# Substitutions in a minibinder against a bacterial mRNA interferase

Target, a bacterial mRNA interferase: MKRGEVWWADLGPYRLREQTGRRPVVIWQSDTLTQVLQSVLVIPLTANRQRANLAGTAVVASSPDGLPEDSVALAFQLRAIPKSALQTKIRSLSEDELAELELATDEALGRVEPEKASE

Starting binder: SMTAEELREELIKKLKEAIKLLEKIDKKQAKAMKKILERAKKAKTGEEVFEVYKVTRLTSKLYMSSNPDNAELIKKAWAAINVFMEKVKASR

Backbone model:
Amino acid sequence: MKRGEVWWADLGPYRLREQTGRRPVVIWQSDTLTQVLQSVLVIPLTANRQRANLAGTAVVASSPDGLPEDSVALAFQLRAIPKSALQTKIRSLSEDELAELELATDEALGRVEPEKASE
Amino acid sequence: SMTAEELREELIKKLKEAIKLLEKIDKKQAKAMKKILERAKKAKTGEEVFEVYKVTRLTSKLYMSSNPDNAELIKKAWAAINVFMEKVKASR
């Protein structure tokens, strides 16, 4: 389990009907903490491509042997899950995808400010 | 890899393209993007250019999420900027 790996995860009934079942997630926790904690911070993916218009998001590409559809990582939904919820590794993010998710994370955490349209 | 000046000139080019589209549909947002363009013209280092790119990315996404009717038009202009700057960041 390493930072930047995409996994199938069982999110269980947490938030009930909206977040139950098997979902792809990105591991977004330092490898040092992952070695010593029983939980792992993850960013969930959605196949809803319209969510890519939101700040705090990054696209994660589909591939024949990976994600079935292009997906959107929702950095503002960063959450902790038990390590036991991680089921199957899909792949690691590419360098470009990592860079985009770092930018999305900065946006979700308020590390960048927008240019305001008003005076 | 691209130099800071090459990055700056490409970012300026893409900002001008986005501003032209916005002038036709949302002059207030076009004014915000013009402020970003002026920051890009003043940027001297690769790090300064990258900071302008971060502001551009966030500002554009906030606009797209708040204005879904205009999102597809702006998304096309922004996608070219985003892909280009991604590769530059990764090469640092």

All structures and binding outcomes described here were computed by a predictive model, and none was measured.

## Step 1: Thr59→Gly and Lys61→Thr

Both positions lay on binder helix 3. Thr59 hydrogen-bonded to the backbone of target Glu115, while Lys61 bonded to target Ala52 and Thr57 and lay against Leu54 and Ala55.

Computed binding fell sharply, and the starting design was retained. The variant could not be placed reliably. Glycine has no hydroxyl and threonine lacks lysine's reach, so either substitution may have removed an anchor.

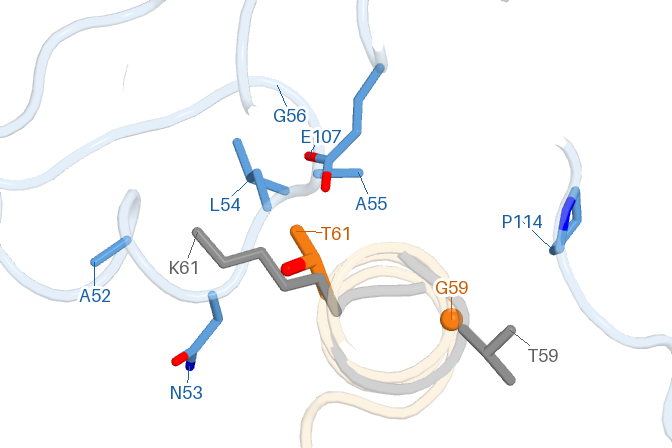
Lys61→Thr and Thr59→Gly laid onto the earlier pose near target Ala52, Leu54, Ala55 and Pro114, with old side chains gray, new ones orange and target residues blue. These views use one predicted model apiece and draw its polar contacts as dashes; the text goes by what most predictions agree on, which may be fewer bonds.

## Step 2: Lys35→His, Leu58→Gly, Ser65→Leu and Glu86→Lys

Lys35 on helix 2 touched target Glu115 and Ser118. On helix 3, Leu58 nestled among target Glu107, Val112, Glu113 and Pro114, and Ser65 met target Leu54. Glu86 on helix 4 sat near the like-charged target Asp96.

The set was predicted to weaken binding greatly and was dropped. No dependable complex emerged. Losing the well-surrounded leucine plausibly outweighed any relief of charge repulsion.

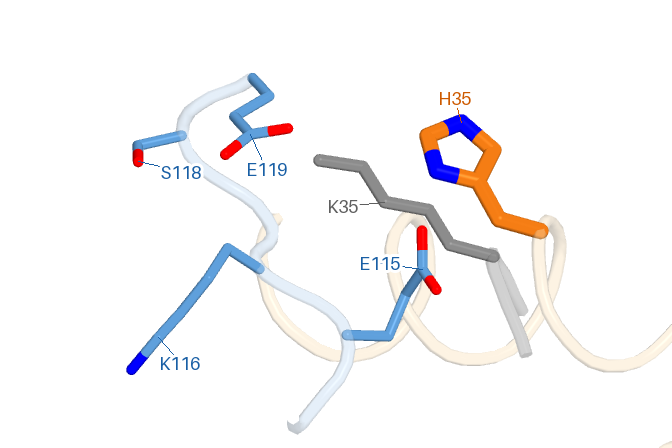
Lys35→His beside target Glu115, Lys116, Ser118 and Glu119.

## Step 3: Val55→Arg and Met85→Tyr

Val55 on helix 3 rested against target Glu115, and Met85 on helix 4 had no lasting contact.

Computed binding went up, making this the best design so far. Arg55 formed a salt bridge with target Glu115, bonded to the Pro114 backbone and touched Glu113. Tyr85 reached target Glu100 and Leu103. A long cation suits the target's acidic tail, and an aromatic ring can cover exposed helix surface, so either or both may have helped.

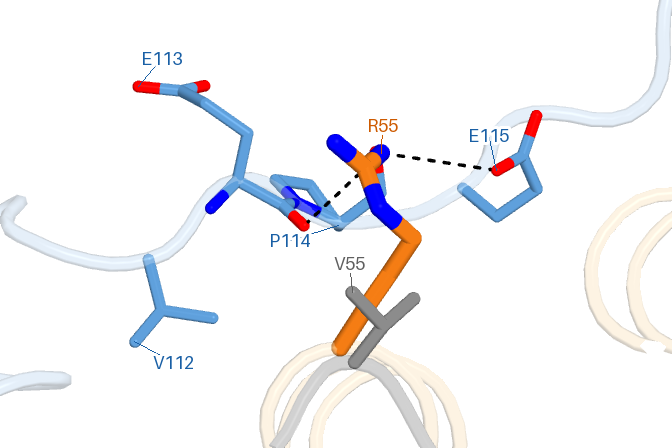
Val55→Arg beside target Val112, Glu113, Pro114 and Glu115.

## Step 4: Lys28→Glu, Arg55→Lys, Lys75→Glu and Tyr85→Gln

Lys28 on helix 2 touched target Ala117, and Lys75 on helix 4 grazed target Asn53. Arg55 and Tyr85 held the contacts just described.

By the model, this variant was less likely to bind, and it was discarded. Lys55 bonded to the backbone of target Glu113 but lacked the Glu115 salt bridge and Pro114 bond, while Gln85 made no stable contact. Undoing the previous gains probably explained the decline.

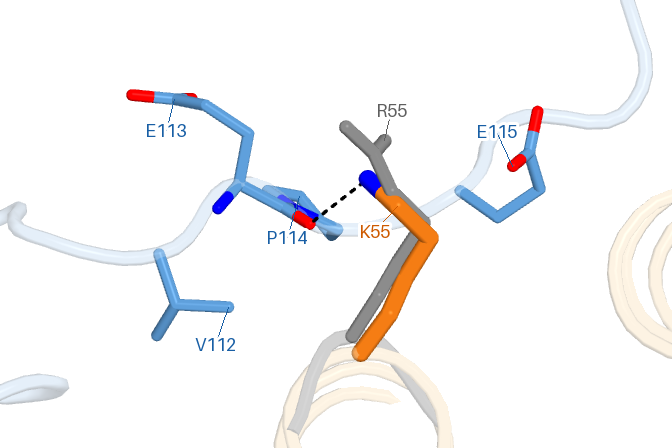
Arg55→Lys near target Glu113, Pro114 and Glu115.

## Step 5: Arg57→Met and Leu58→Tyr

Binder Arg57, on helix 3, formed salt bridges with target Glu100 and Glu107, leaned on Leu103 and bonded to the backbone of target Thr57. Its neighbour Leu58 lay against target Glu107 and the tail.

The pair was predicted to be very harmful and was not kept. Tyr58 preserved leucine's contacts, but Met57 only brushed target Glu107. The loss of arginine's charged network was the likelier cause.

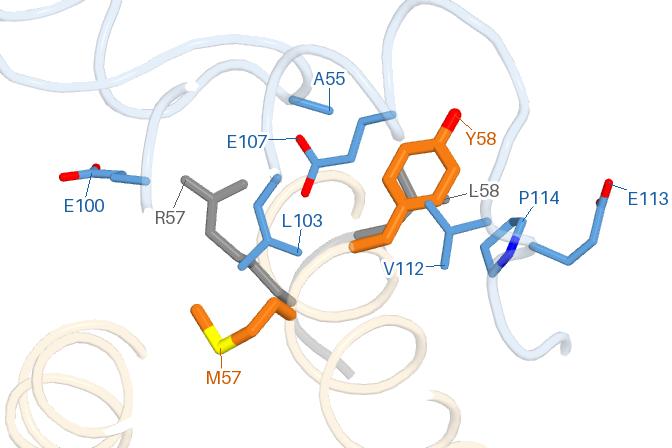
Leu58→Tyr and Arg57→Met among target Glu100, Leu103, Glu107 and Pro114.

## Step 6: Ile36→Tyr, Arg39→Glu, Tyr53→Phe and Arg57→Glu

On helix 2, Ile36 touched target Glu115 and Arg39 paired with its charge. On helix 3, Tyr53 skimmed target Leu103, and Arg57 bridged target Glu100 and Glu107.

Computed binding dropped steeply, so the step 3 design stayed. The model found no trustworthy arrangement. Both charge reversals would set acids against acids, making repulsion a reasonable explanation.

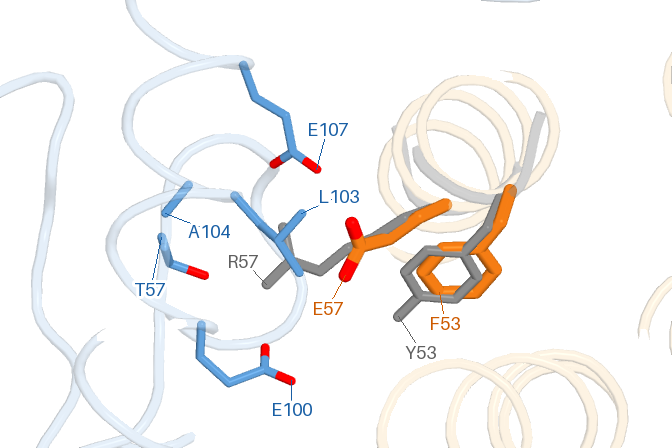
Arg57→Glu and Tyr53→Phe laid onto the earlier pose near target Glu100, Leu103 and Glu107.

## Step 7: Lys14→Arg, Arg39→Lys, Asn82→Arg and Val88→Leu

Of these residues, only Arg39 engaged the target, through its salt bridge to Glu115. Lys14 sat on helix 1, and Asn82 and Val88 on helix 4.

The combination was predicted to strengthen binding and became the best design so far. Lys39 kept the bridge, and the others still made no persistent contact. The contacts did not explain the gain.

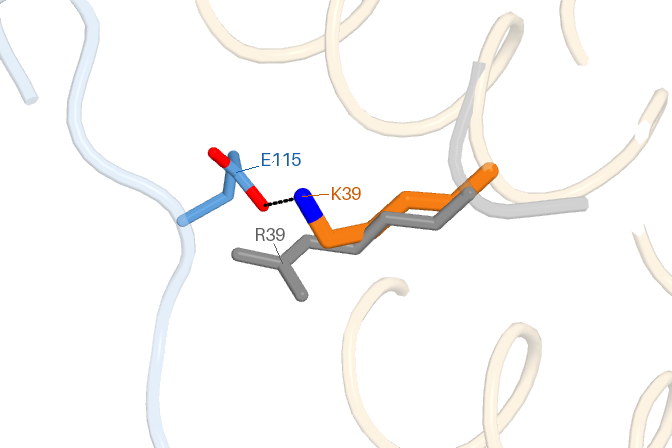
Arg39→Lys beside target Glu115.

## Step 8: Thr56→Ala and Lys89→Arg

Thr56 on helix 3 had no regular target partner. Lys89 on helix 4 formed a salt bridge with target Asp96.

Computed binding hardly moved, and neither substitution was adopted. Arg89 retained the bridge and added a bond to the backbone of target Glu95, suggesting that either cation could serve here.

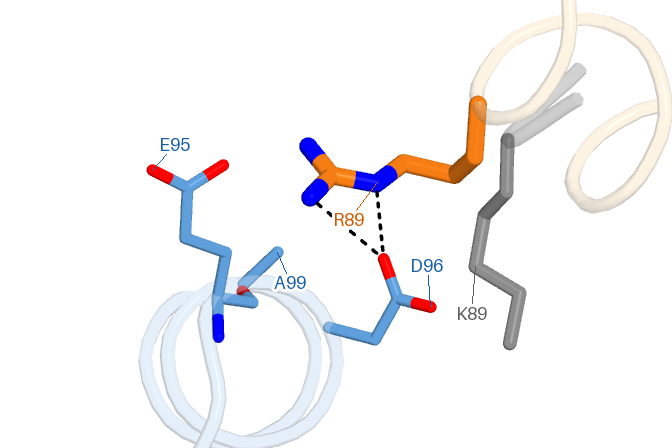
Lys89→Arg near target Glu95, Asp96 and Ala99.

## Step 9: Ala32→Ser, Lys39→Asn, Leu58→Lys and Leu62→Met

Ala32 on helix 2 touched target Glu115 and Ala117, and Lys39 paired with Glu115. On helix 3, Leu58 met target Glu107 and the tail, while Leu62 met target Ala55 and Pro114.

The set was predicted to be harmless but no improvement, and was left behind. Ser32 bonded to the tail's backbone, Met62 kept leucine's contacts, and Lys58 maintained the packing while bridging to target Glu113. These gains may have offset the lost salt bridge at binder position 39 and Arg55's lost bond to target Pro114.

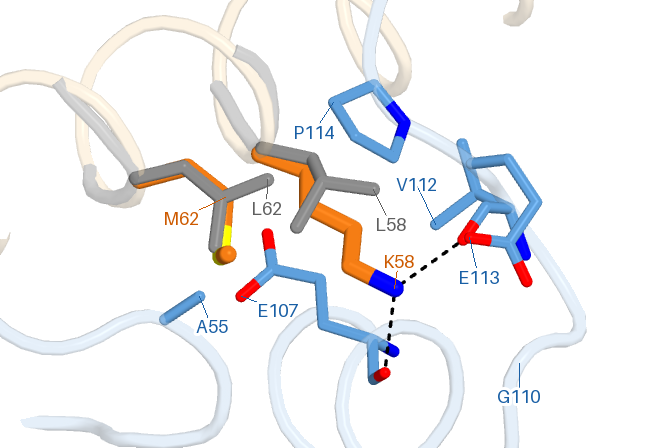
Leu58→Lys and Leu62→Met beside target Ala55, Glu107, Glu113 and Pro114.

## Step 10: Ala32→Ser, Arg57→Val, Leu62→Lys and Arg92→Tyr

Ala32 and Leu62 touched the target's tail, and Arg57 held target Glu100 and Glu107. Arg92, at the binder's end, paired with target Asp96.

The model rated this variant far less likely to bind, and it was rejected. The binder docked differently: Val57 touched only target Leu103, Lys62 met target Asn53, and Ser32 and Tyr92 were disengaged. Losing the arginines' salt bridges probably allowed the shift.

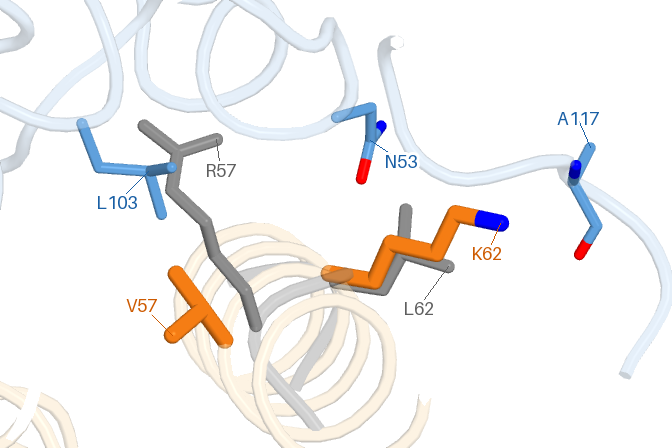
Arg57→Val and Leu62→Lys near target Asn53, Leu103 and Ala117, with the old binder laid onto the new pose.

## Step 11: Arg55→Lys, Leu58→Ala, Ser65→Ala and Lys89→Arg

Arg55 and Leu58 gripped the target's tail, Ser65 lightly met target Asn53 and Leu54, and Lys89 paired with target Asp96.

Computed binding went down, leaving the step 7 design in place. Lys55 kept the bridge to target Glu115 this time but again lacked the Pro114 bond. Ala58 no longer reached target Val112 or Glu113. A looser hold on the tail was the likely cost.

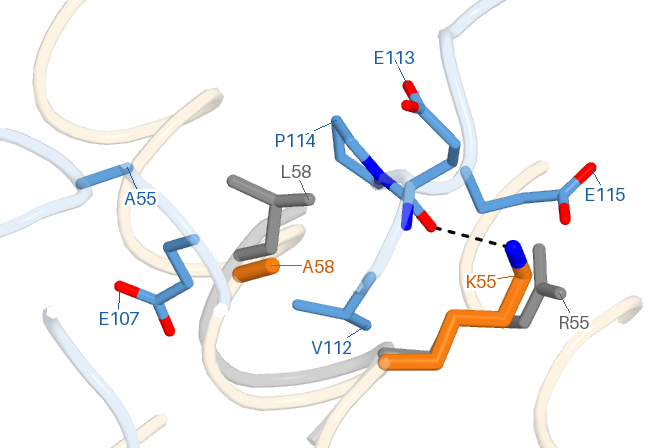
Arg55→Lys and Leu58→Ala beside target Glu107 and Val112 through Glu115.

## Step 12: Lys54→Arg, Arg57→Gly, Leu62→His and Tyr85→Phe

Lys54 on helix 3 lay against target Leu103 and Val112. Arg57 and Tyr85 both engaged target Glu100 and Leu103, and Leu62 touched target Ala55 and Pro114.

A large loss of binding was predicted, and the set was dropped. With no reliable structure, the cause was uncertain, although glycine would erase Arg57's salt bridges and could destabilize the helix.

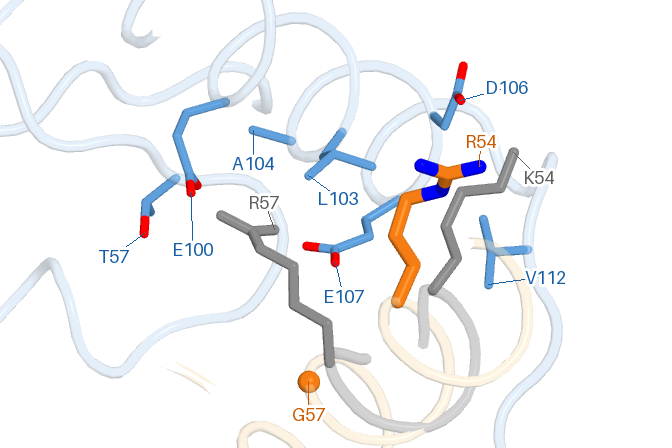
Lys54→Arg and Arg57→Gly laid onto the earlier pose near target Glu100, Leu103, Asp106 and Glu107.

## Step 13: Lys28→Thr, Lys31→Arg, Phe50→Asp and Arg55→Val

Lys28 and Lys31 on helix 2 touched target Ala117. Phe50 on helix 3 covered target Leu103, and Arg55 bonded to the tail.

These substitutions were predicted to weaken binding and were not carried forward. Asp50 lost contact with target Leu103, and Val55 only grazed the tail. Both losses could have mattered, since aspartate is a poor partner for leucine and valine's side chain cannot hydrogen-bond.

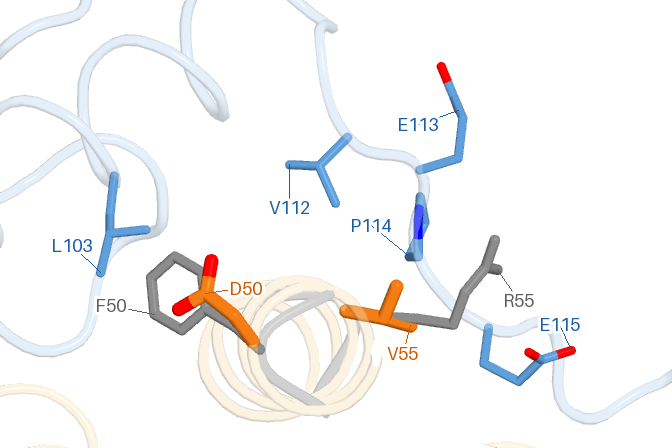
Arg55→Val and Phe50→Asp near target Leu103, Glu113 and Glu115.

## Step 14: Lys35→Glu, Lys39→Arg, Lys61→His and Tyr85→Ser

Lys35 bonded to the backbone of target Lys116 and Ala117, and Lys39 paired with target Glu115. Lys61 bonded to target Ala52 and Thr57, while Tyr85 covered target Glu100 and Leu103.

Computed binding plunged, and the variant was set aside. Arg39 kept its bridge, but Glu35 brought a like charge near target Glu115, His61 lost lysine's hydrogen bonds, and Ser85 scarcely reached target Glu100. Several penalties probably added up.

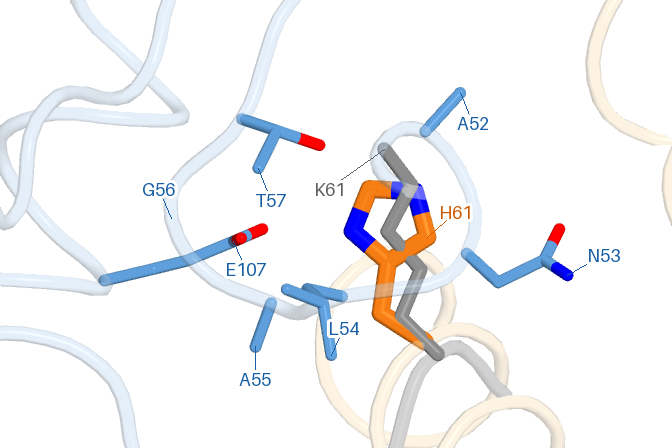
Lys61→His beside target Ala52, Leu54, Ala55 and Thr57.

## Step 15: Lys75→Glu and Lys89→Arg

On helix 4, Lys75 made glancing contact with target Asn53, and Lys89 bridged to target Asp96.

Predicted binding was essentially unchanged, so the step 7 design remained. Glu75 had no stable partner, and Arg89 added contacts with target Glu95 and Ala99. This suggested that Lys75→Glu had contributed little to the decline in step 4.

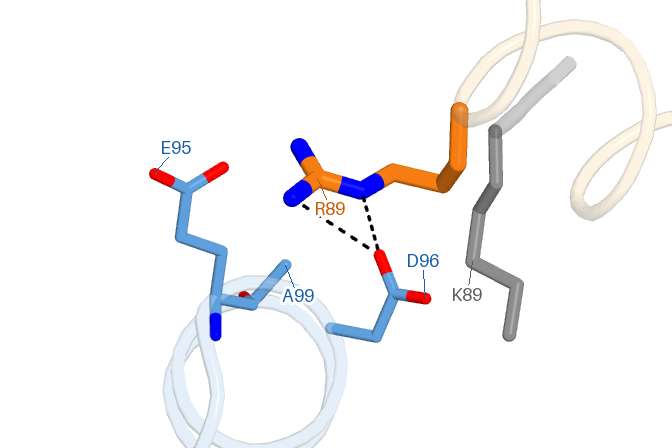
Lys89→Arg alongside target Glu95, Asp96 and Ala99.

## Step 16: Lys28→Asp, Asp69→Glu, Ala80→Ile and Lys89→Arg

Lys28 touched target Ala117, and Lys89 paired with target Asp96. Neither Asp69, in a binder loop, nor Ala80, on helix 4, consistently met the target.

Together the substitutions were predicted to be helpful, and all were kept. Asp28 still touched target Ala117, Arg89 engaged target Glu95, Asp96 and Ala99, and Glu69 and Ile80 stayed off the interface. Elsewhere, binder Arg82 gained a bridge to target Glu100, while Leu62 and Tyr85 lost some packing. That bridge may have helped, but no substitution could be singled out, and Lys89→Arg had brought no evident gain before.

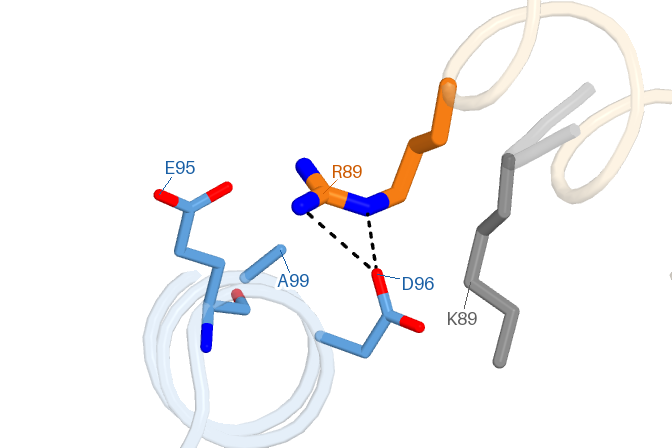
Lys89→Arg facing target Glu95, Asp96 and Ala99.

## The best design overall

The best design combined the substitutions of steps 3, 7 and 16, and its computed binding was far above that of the start.

Final binder: SMTAEELREELIKRLKEAIKLLEKIDKDQAKAMKKILEKAKKAKTGEEVFEVYKRTRLTSKLYMSSNPENAELIKKAWAIIRVFYEKLRASR

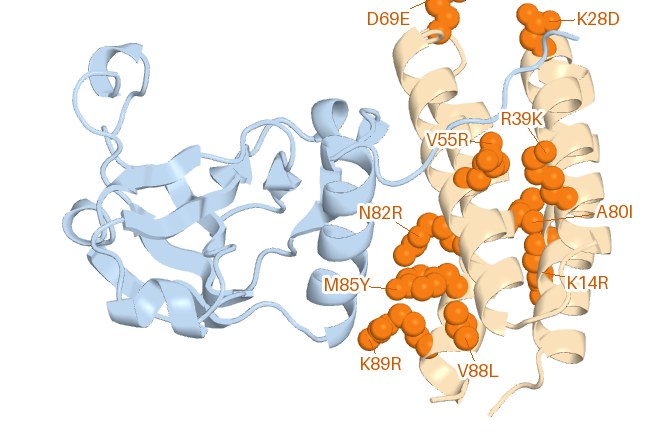
The whole final complex, with the target pale blue, the binder pale orange and side chains that differ from the start as orange spheres.

## What this target wants from a binder

The predictions favored long, positive side chains facing the target's acidic helix and tail. Binder Arg57, bridging target Glu100 and Glu107, appeared central: every variant replacing it fared far worse, though none changed it alone. Designs with arginine at binder position 55 outperformed those with lysine or valine, plausibly because it engaged both target Glu115 and the Pro114 backbone. Either lysine or arginine suited binder positions 39 and 89.

Around these charges, the favored designs used Lys61 to hydrogen-bond to the target loop at Ala52, and Lys35 and Thr59 to bond to the tail's backbone. They placed the aromatic Phe50 and Tyr85 against target Leu103, and filled binder position 58 with leucine, although lysine was tolerated in one combination.

The predictions argued against acids at binder positions 35, 39, 50 and 57, and against smaller side chains at 58, 59, 61 and 85. Because substitutions always came in groups, each of these preferences remained an inference.